Q: How does a small protein grip a site where tryptophan and leucine side chains sit beside histidine, glutamine and the polar backbone of loops? The target is an HTH luxR-type domain-containing protein from Actinomycetes, and the design is a 74-residue minibinder.

Target sequence: MPYVVERTFHPADSRLHQAWPAHVAHLRSLSGRGILVGGGLAGTGNGDILVIAVSDEVSLHRILRGDPLVRQGLIARTRIRSWNVEYGHSALTGREPEEPGAAPDALLTPHESRIARMVLSGMTNQQIAERLNVSCRAVEQHLTRMYRKLSISRRAQLAAALGATVPRFGIPQQERLTA

Starting binder: SPLRPLDFSDKELREFFRAYVAAGGSQPASLVLFKSMLASKGKLDSQLSEEEIEANFDRVVRLFRRDPEYWARP

The predicted pose of the binder on its target:
């Protein structure tokens, strides 16, 4: 679940341009690690908007404290919101960020687990693609990677590979019946 | 009246050049950083219009594009 981080710089701070190269290097490192999924200046001002894919606020604050703009006191305000992303391809990369202190050892990422639950609830690839706002081909690629992680080759094998007969959560029973 | 050209030292422009390169050709980012440089040198005042700031920014960017190796020097 990504976070949206809105920040304001101190207005016309004379040190901003001097810190900027190190700040960009930090952001590029986060982007290369899949942690920063989007970011840039706010359209009107002396601030930015960052979309950061980490699992919890402790990890988020650790990432933000690593920014040279934060270390040098160049950020005047920070507003953090969690975002339940349902649309947009960047949020559906199918890869959760690698980060210090994240819960290790899960074979499936949280995103892959969401897709697996949709499969186990009986959704077709087309229905999954519509729910995630991606192409059916993108869903097929995600499923292929998931099956390789689980050492299976068919969607019918998914329940056994996860050690579960039927998930108790997922799409509410009433909504499923109205389909 | 004509737009006021600002004077810059080579040292000021080389410092800004590093920020400009780091901004990767992002015009909004580069302009914000240019204003930061103006403030650092005491050149940002209330009589300097946004149009004048942008004209000076464009002039500096043209210098950078014509001889980037000169401006990349420490």
């Amino acid at each position: 679940m990504p976070y949206v981080v809105e920040r304001t710089f101190h207005p016309a701070d004379s040190r901003l341009h001097q810190a900027w190269p190190a700040h960009v290097a930090h952001l590029r490192s986060l982007s290369g690690r899949g942690i920063l999924v989007g970011g840039g200046l706010a359209g009107t001002g002396n601030g930015d908007i960052l979309v950061i894919a980490v699992s919890d606020e402790v990890s988020l604050h650790r990432i933000l404290r690593g920014d040279p703009l934060v270390r040098q006191g160049l950020i005047a305000r920070t507003r953090i919101r969690s975002w339940n992303v349902e649309y947009g391809h960047s949020a559906l990369t199918g890869r959760e960020p690698e980060e210090p202190g994240a819960a290790p050892d899960a074979l499936l990422t949280p995103h892959e687990s969401r897709i697996a639950r949709m499969v186990l609830s009986g959704m077709t690839n087309q229905q999954i693609a519509e729910r995630l706002n991606v192409s059916c081909r993108a869903v097929e690629q995600h499923l292929t990677r998931m099956y390789r992680k689980l050492s299976i080759s068919r969607r019918a094998q998914l329940a056994a590979a996860l050690g579960a007969t039927v998930p108790r959560f997922g799409i509410p029973q009433q909504e499923r019946l109205t389909a | 009246s004509p737009l006021r050209p600002l004077d810059f030292s080579d040292k000021e422009l080389r410092e800004f050049f590093r920020a400009y390169v780091a901004a990767g050709g992002s015009q909004p980012a580069s302009l914000v950083l240019f204003k930061s440089m103006l403030a650092s040198k005491g050149k940002l005042d209330s009589q300097l219009s946004e149009e004048e700031i942008e004209a000076n920014f464009d002039r500096v960017v043209r210098l950078f594009r014509r001889d980037p190796e000169y401006w990349a020097r420490p």

A: It has to cover nonpolar surface while giving any buried polar groups a partner. The starting design uses helices 1 and 2, set against the target helix bearing His17 and Trp20, the nearby strand residue Leu41 and the loop around Ser14. All structures and binding effects here are computed predictions, not measurements.

Q: What happens when the binder takes Ala22 to Val and Val32 to Tyr?

A: Ala22, in helix 1, rests against target Pro21 and Val24, while Val32, in helix 2, meets Leu41. The mutant ranks lower than the start. It cannot be placed reliably on the target, so crowding by the larger side chains is only a guess.

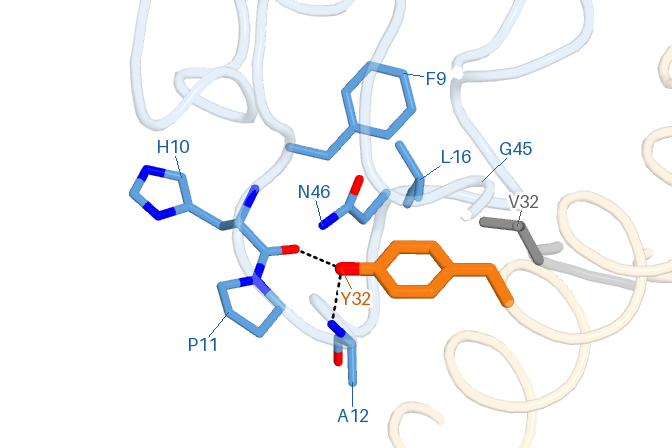
Val32 to Tyr, with the old side chain gray, the new one orange, and target residues including Phe9, Leu16 and Gly45 blue. Only one of the repeated predictions is pictured each time, with dashes for its possible hydrogen bonds; the text goes by what most predictions agree on, which may be fewer bonds.

Q: And Leu33 to Trp with Ser36 to Arg?

A: Both sit in helix 2. Leu33 nestles against target Leu16, His17 and Trp20; Ser36 hydrogen-bonds to His17 and to the backbone of Asp13, Leu16 and His17. The predicted effect is strongly negative. No dependable complex emerges, plausibly because arginine cannot fit where a small hydroxyl meets the backbone, though tryptophan may also clash.

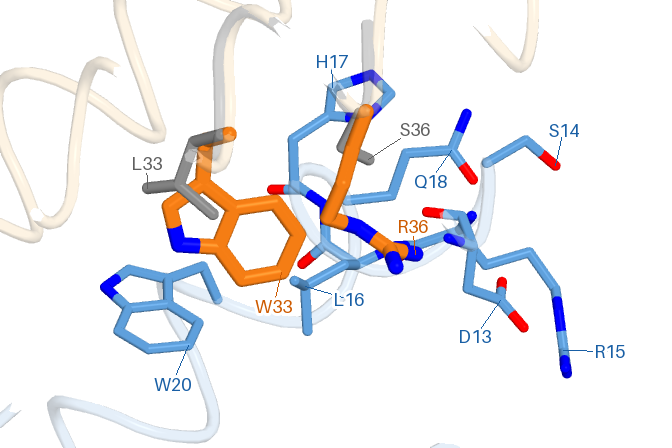
Ser36 to Arg and Leu33 to Trp, laid onto the earlier pose beside target Asp13, Leu16, His17 and Trp20.

Q: How about Ala22 to Asp and Met37 to Phe?

A: Ala22 touches target Pro21 and Val24, and Met37, in helix 2, lies against His17. Predicted binding is reduced. Asp22 keeps Pro21 but loses Val24, Phe37 still meets His17, and binder Ser36 gains contact with Leu16. A carboxylate probably suits that nonpolar patch poorly, but its effect is not isolated.

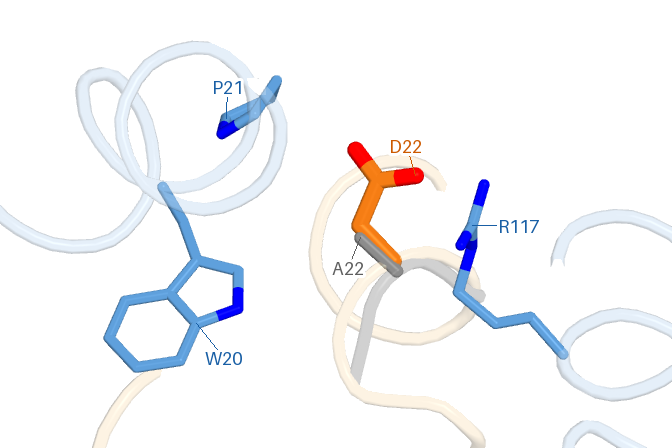
Ala22 to Asp near target Trp20, Pro21 and Arg117, with the old binder laid onto the new pose.

Q: What of Ala22 to Tyr with Ala29 to Tyr?

A: Ala29, in helix 2, contacts target Leu41, and Ala22 faces Pro21 and Val24. This mutant is inferior by the score, so the start remains the current lead. Its placement is uncertain; perhaps the rings need more room than the methyl groups leave.

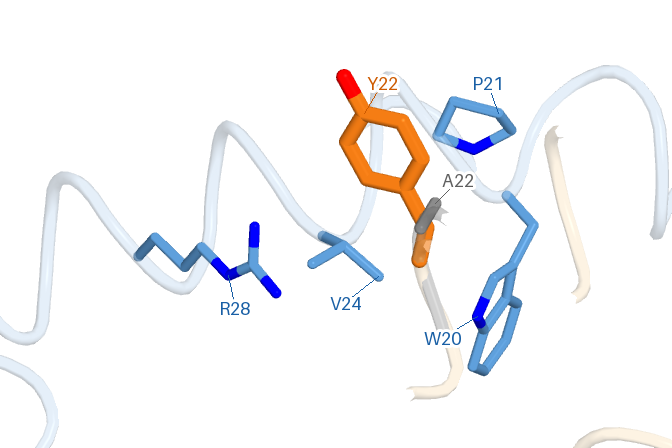
Ala22 to Tyr beside target Trp20, Pro21, Val24 and Arg28.

Q: Suppose the changes are Ser36 to Arg and Met37 to Arg?

A: Both original residues lean on target His17, and Ser36 also bonds to it and the surrounding backbone. The modelled interface deteriorates sharply, leaving no trustworthy arrangement. Losing the serine's hydrogen bonds would fit both mutants containing Arg36, although neither tests it alone.

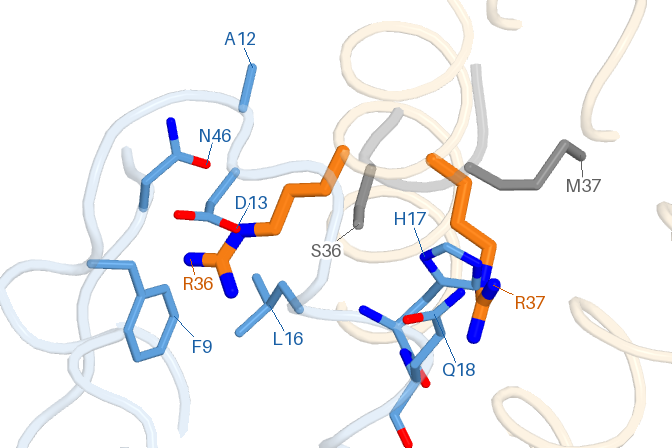
Ser36 to Arg and Met37 to Arg, superposed on the earlier pose near target Asp13, Leu16, His17 and Gln18.

Q: What comes of Ala29 to Thr and Val60 to Ala?

A: Ala29 touches target Leu41, whereas Val60, in helix 3, has no lasting contact with the target. The mutant ranks far higher and becomes the current lead, carrying both changes forward. Thr29 now lies against Trp20, and Ala60 stays out of contact. A modestly larger side chain may reach the indole without crowding, but an indirect contribution from Ala60 is possible.

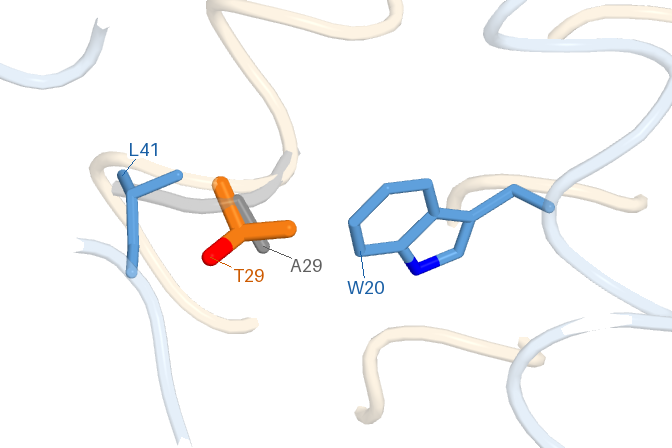
Ala29 to Thr with target Trp20 and Leu41.

Q: From there, what about Phe16 to Val and Ala19 to Glu?

A: In helix 1, Phe16 only grazes target His17, while Ala19 sits against it. Predicted binding is greatly reduced, and the binder finds no convincing position. Glutamate may be too long or too charged for that spot, and removing the phenyl ring may weaken the binder's own packing.

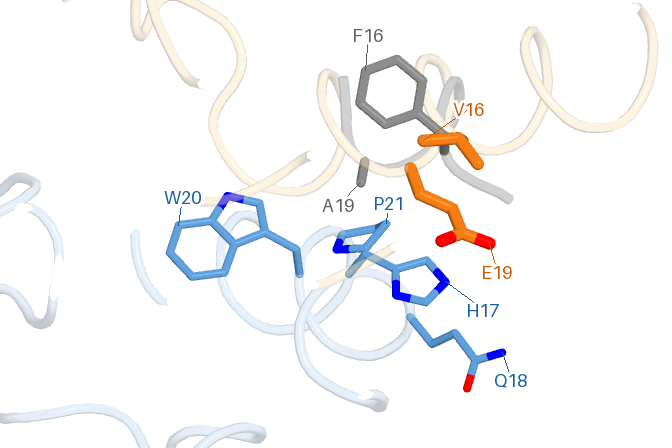
Ala19 to Glu and Phe16 to Val, laid onto the earlier pose by target His17, Gln18, Trp20 and Pro21.

Q: And Pro28 to Gln with Met37 to Leu?

A: Pro28, in helix 2, just brushes target Leu41; Met37 contacts His17 and makes a backbone hydrogen bond to it. The modelled interface improves, and both changes join the current lead. Gln28 lies along Leu41 and bonds to the backbone of target Gly43. Leu37 preserves methionine's contacts, though binder Glu15 loses its bond to His17. The amide reaching the loop backbone is a plausible cause, with leucine's share unknown.

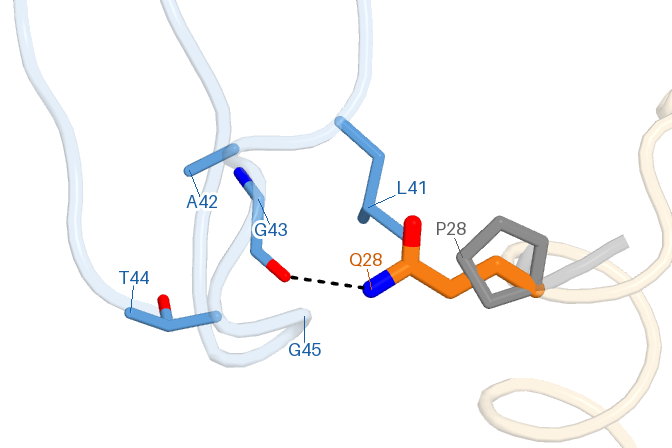
Pro28 to Gln beside the target stretch from Leu41 through Gly45.

Q: How does Ala22 to Tyr fare alongside Leu37 to Asn?

A: Ala22 still meets target Pro21 and Val24, and Leu37 covers His17. The pair ranks far lower than the current lead. With no reliable complex to inspect, one can only suspect excess bulk at position 22 or lost nonpolar cover at 37.

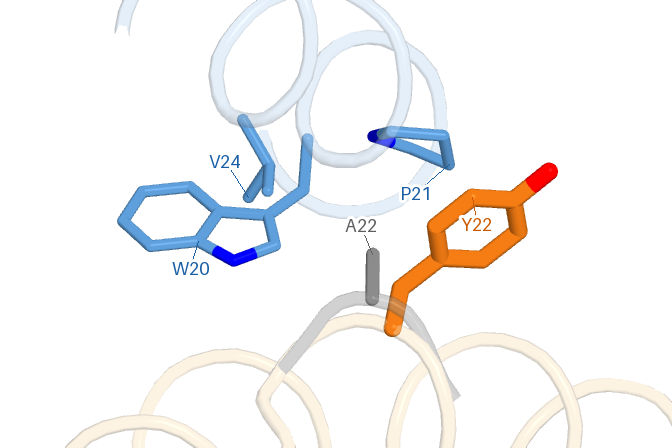
Ala22 to Tyr with target Trp20, Pro21 and Val24.

Q: What about Val32 to Asp and Leu33 to His?

A: Val32 now rests on target Gly45, and Leu33 on Leu16, His17 and Trp20. The predicted effect is negative, and large. No binding geometry is well supported. Charged or polar groups here would probably give up water without finding adequate partners.

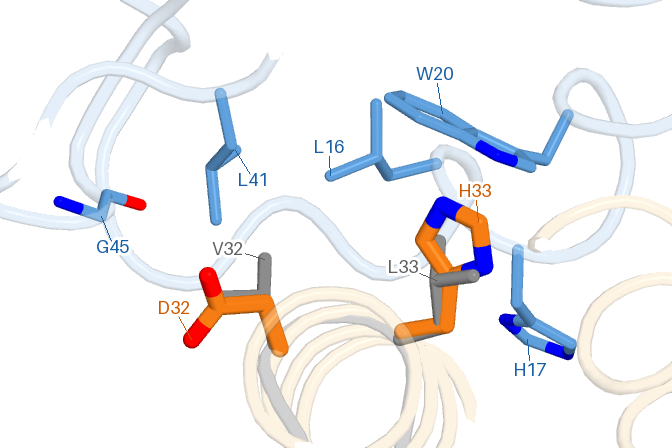
Leu33 to His and Val32 to Asp, superposed on the earlier pose near target Leu16, His17, Trp20, Leu41 and Gly45.

Q: What follows from Ala19 to Leu with Ala22 to Tyr?

A: Ala19 abuts target His17, and Ala22 abuts Pro21 and Val24. By the score, the mutant is far inferior. Leu19 reaches His17 and Pro21, Tyr22 keeps only Pro21, and the binder shifts: its Glu15 loses the bond to Gln18, and its Gln28 leaves Leu41. Larger side chains seem to displace helix 1, consistent with the other replacements of these alanines.

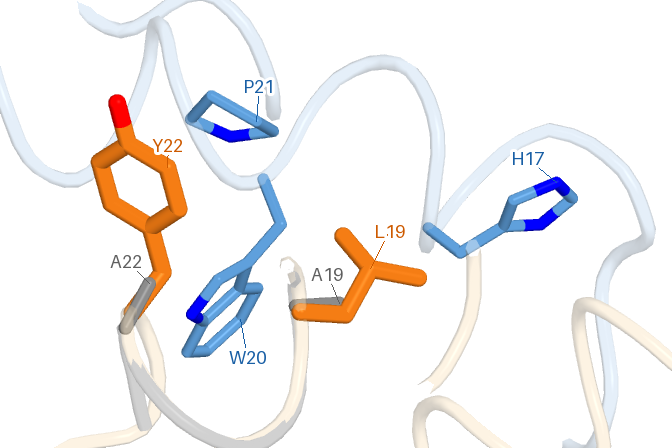
Ala22 to Tyr and Ala19 to Leu near target His17, Trp20 and Pro21, with the old binder laid onto the new pose.

Q: And Leu33 to Ile with Ala39 to Trp?

A: Leu33 spans target Leu16, His17 and Trp20, and Ala39, further along helix 2, now touches Ser14. Predicted binding is much reduced. Ile33 loses Leu16, even as Trp39 contacts Ala12 and Ser14 and bonds to the Ala12 backbone, and binder Ala19 gains Trp20. Leucine's particular branching may matter, or tryptophan may carry a cost that the contacts do not reveal.

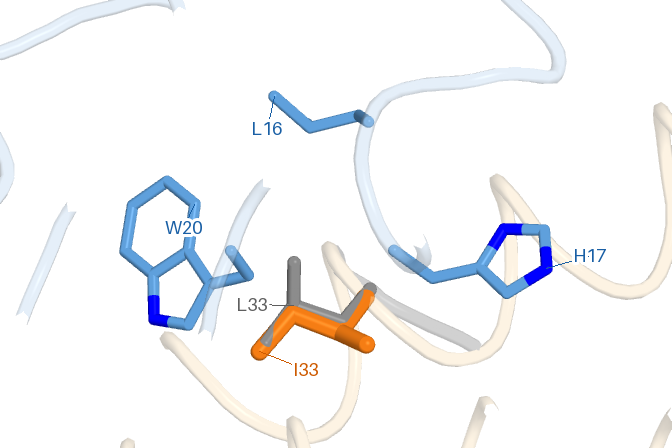
Leu33 to Ile against target Leu16, His17 and Trp20.

Q: What do Glu15 to Val and Ser46 to Asp do?

A: Glu15, in helix 1, touches and hydrogen-bonds to target Gln18; Ser46, in a loop, has no regular target partner. Predicted binding is essentially unchanged, and the current lead stays. Val15 still touches Gln18 without the bond, and Asp46 adds no contact, suggesting that this hydrogen bond contributes little.

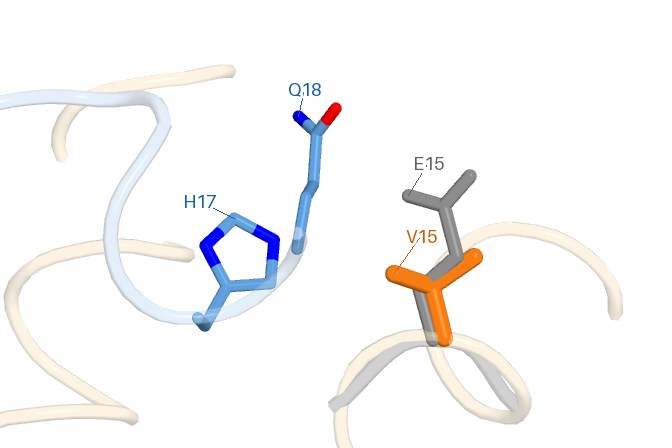
Glu15 to Val beside target His17 and Gln18.

Q: How about Phe16 to His and Lys43 to Tyr?

A: Phe16 skims target His17, and the binder's loop residue Lys43 makes no persistent contact. This mutant ranks much lower. Neither new residue steadily engages the target, so the contacts explain little. Phe16 might support the binder's fold, which would also fit the mutant with valine there.

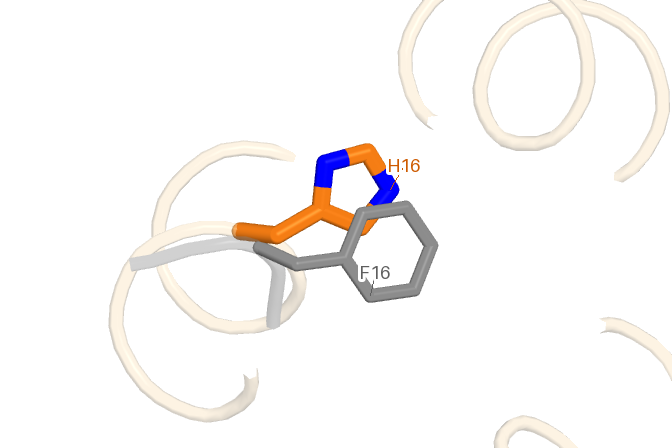
Phe16 to His, with the old binder laid onto the new pose and no target residue near enough to draw.

Q: What happens with Glu15 to Leu and Leu33 to Glu?

A: Glu15 bonds to target Gln18, and Leu33 sits among Leu16, His17 and Trp20. The modelled interface deteriorates severely, and the binder's position becomes uncertain. Since position 15 appears to tolerate valine, the likelier cause is a carboxylate placed in the largely nonpolar surroundings of position 33.

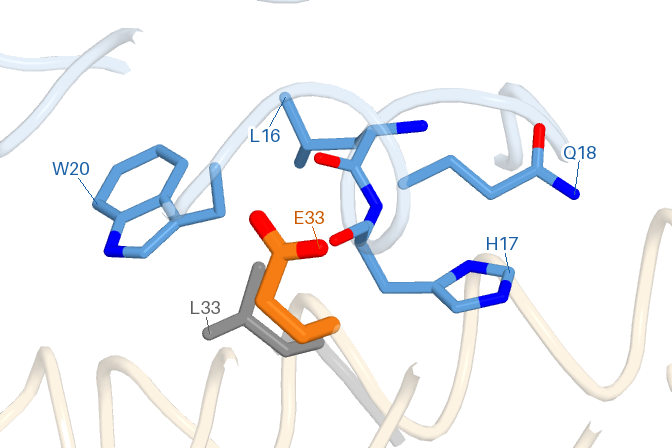
Leu33 to Glu, laid onto the earlier pose beside target Leu16, His17, Gln18 and Trp20.

Q: What about Leu6 to Val and Lys43 to Gly?

A: Both lie in binder loops, without sustained target contact. The predicted effect is positive, and the current lead takes up both changes. The new residues do not engage the target either, leaving the gain unexplained by contacts; altered loop geometry is one possibility.

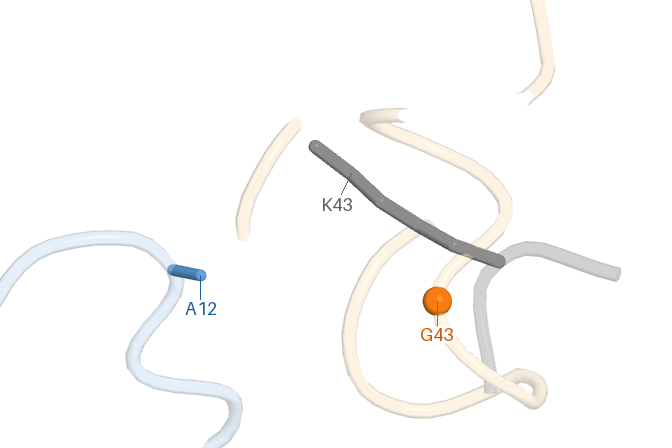
Lys43 to Gly in the binder, with target Ala12.

Q: And Arg18 to Tyr with Gln28 to Tyr?

A: Arg18, in helix 1, hardly reaches target Pro21, while Gln28 contacts target Leu41 and bonds to the backbone of target Gly43. The mutant ranks far lower. Tyr18 remains marginal, but Tyr28 meets target Leu41 and Gly45 and bonds to the target backbone at Ala42, Gly43 and Gly45. The binder shifts, bringing its Thr29 and Val32 onto Leu41 and taking Val32 off Gly45. That displacement may cost more than the added bonds supply.

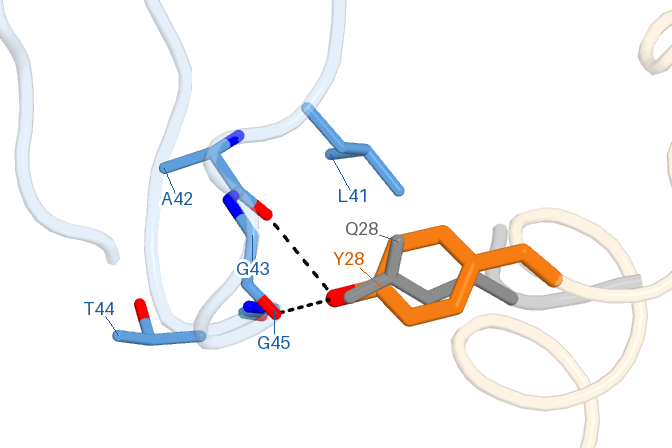
Gln28 to Tyr beside target Leu41, Ala42, Gly43, Thr44 and Gly45.

Q: How do Ala23 to Leu and Thr29 to Phe fare?

A: Ala23, in helix 1, lightly touches target Trp20, and Thr29 rests against it. Predicted binding is sharply reduced. Leu23 meets Trp20, and Phe29 reaches target Phe9, Trp20 and Leu41, but Gln28 loses its hold on target Leu41 and Gly43, and Val32 leaves Gly45. The extra bulk probably pries helix 2 from that loop, which could also explain the mutant with tyrosine at 29.

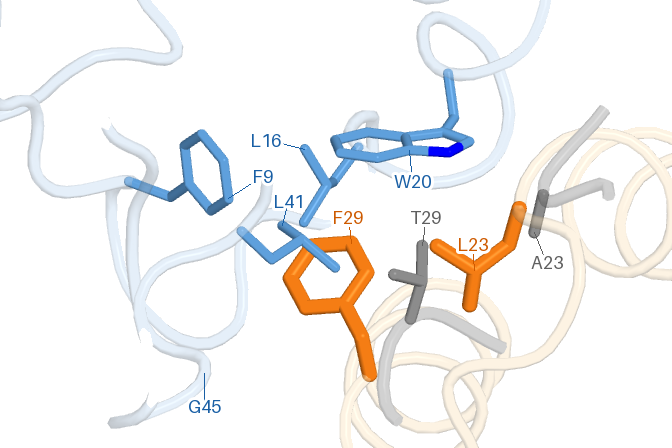
Thr29 to Phe and Ala23 to Leu with target Phe9, Leu16, Trp20, Leu41 and Gly45.

Q: Which design ranks highest overall?

A: The one carrying Leu6 to Val, Pro28 to Gln, Ala29 to Thr, Met37 to Leu, Lys43 to Gly and Val60 to Ala. It ranks far above the start, and its interface is predicted with confidence.

Final binder: SPLRPVDFSDKELREFFRAYVAAGGSQQTSLVLFKSLLASKGGLDSQLSEEEIEANFDRAVRLFRRDPEYWARP

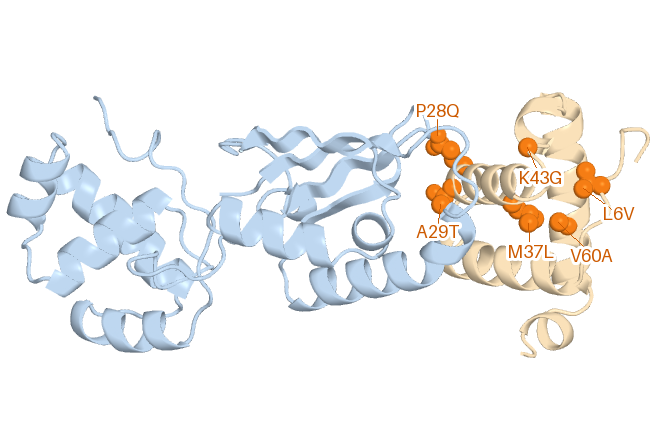
The whole final complex, with the target pale blue, the binder pale orange, and side chains that differ from the start as orange spheres.

Q: So what does this target want from a binder?

A: The predictions favor an interface centred on helix 2, with leucine at 33 against target Leu16, His17 and Trp20, serine at 36 bonding to His17 and nearby backbone, and leucine or methionine at 37 covering His17. Around these they favor threonine at 29 on Trp20, glutamine at 28 reaching target Leu41 and the Gly43 backbone, and compact nonpolar residues at 32 and 39. Helix 1 does best with alanines at 19 and 22 and Phe16 retained, while position 15 seems more tolerant.

They disfavor charge at 19, 22, 32, 33, 36 or 37, and large aromatic rings on the contact face, even where these add contacts. Because the changes come in pairs, each single-position preference remains an inference.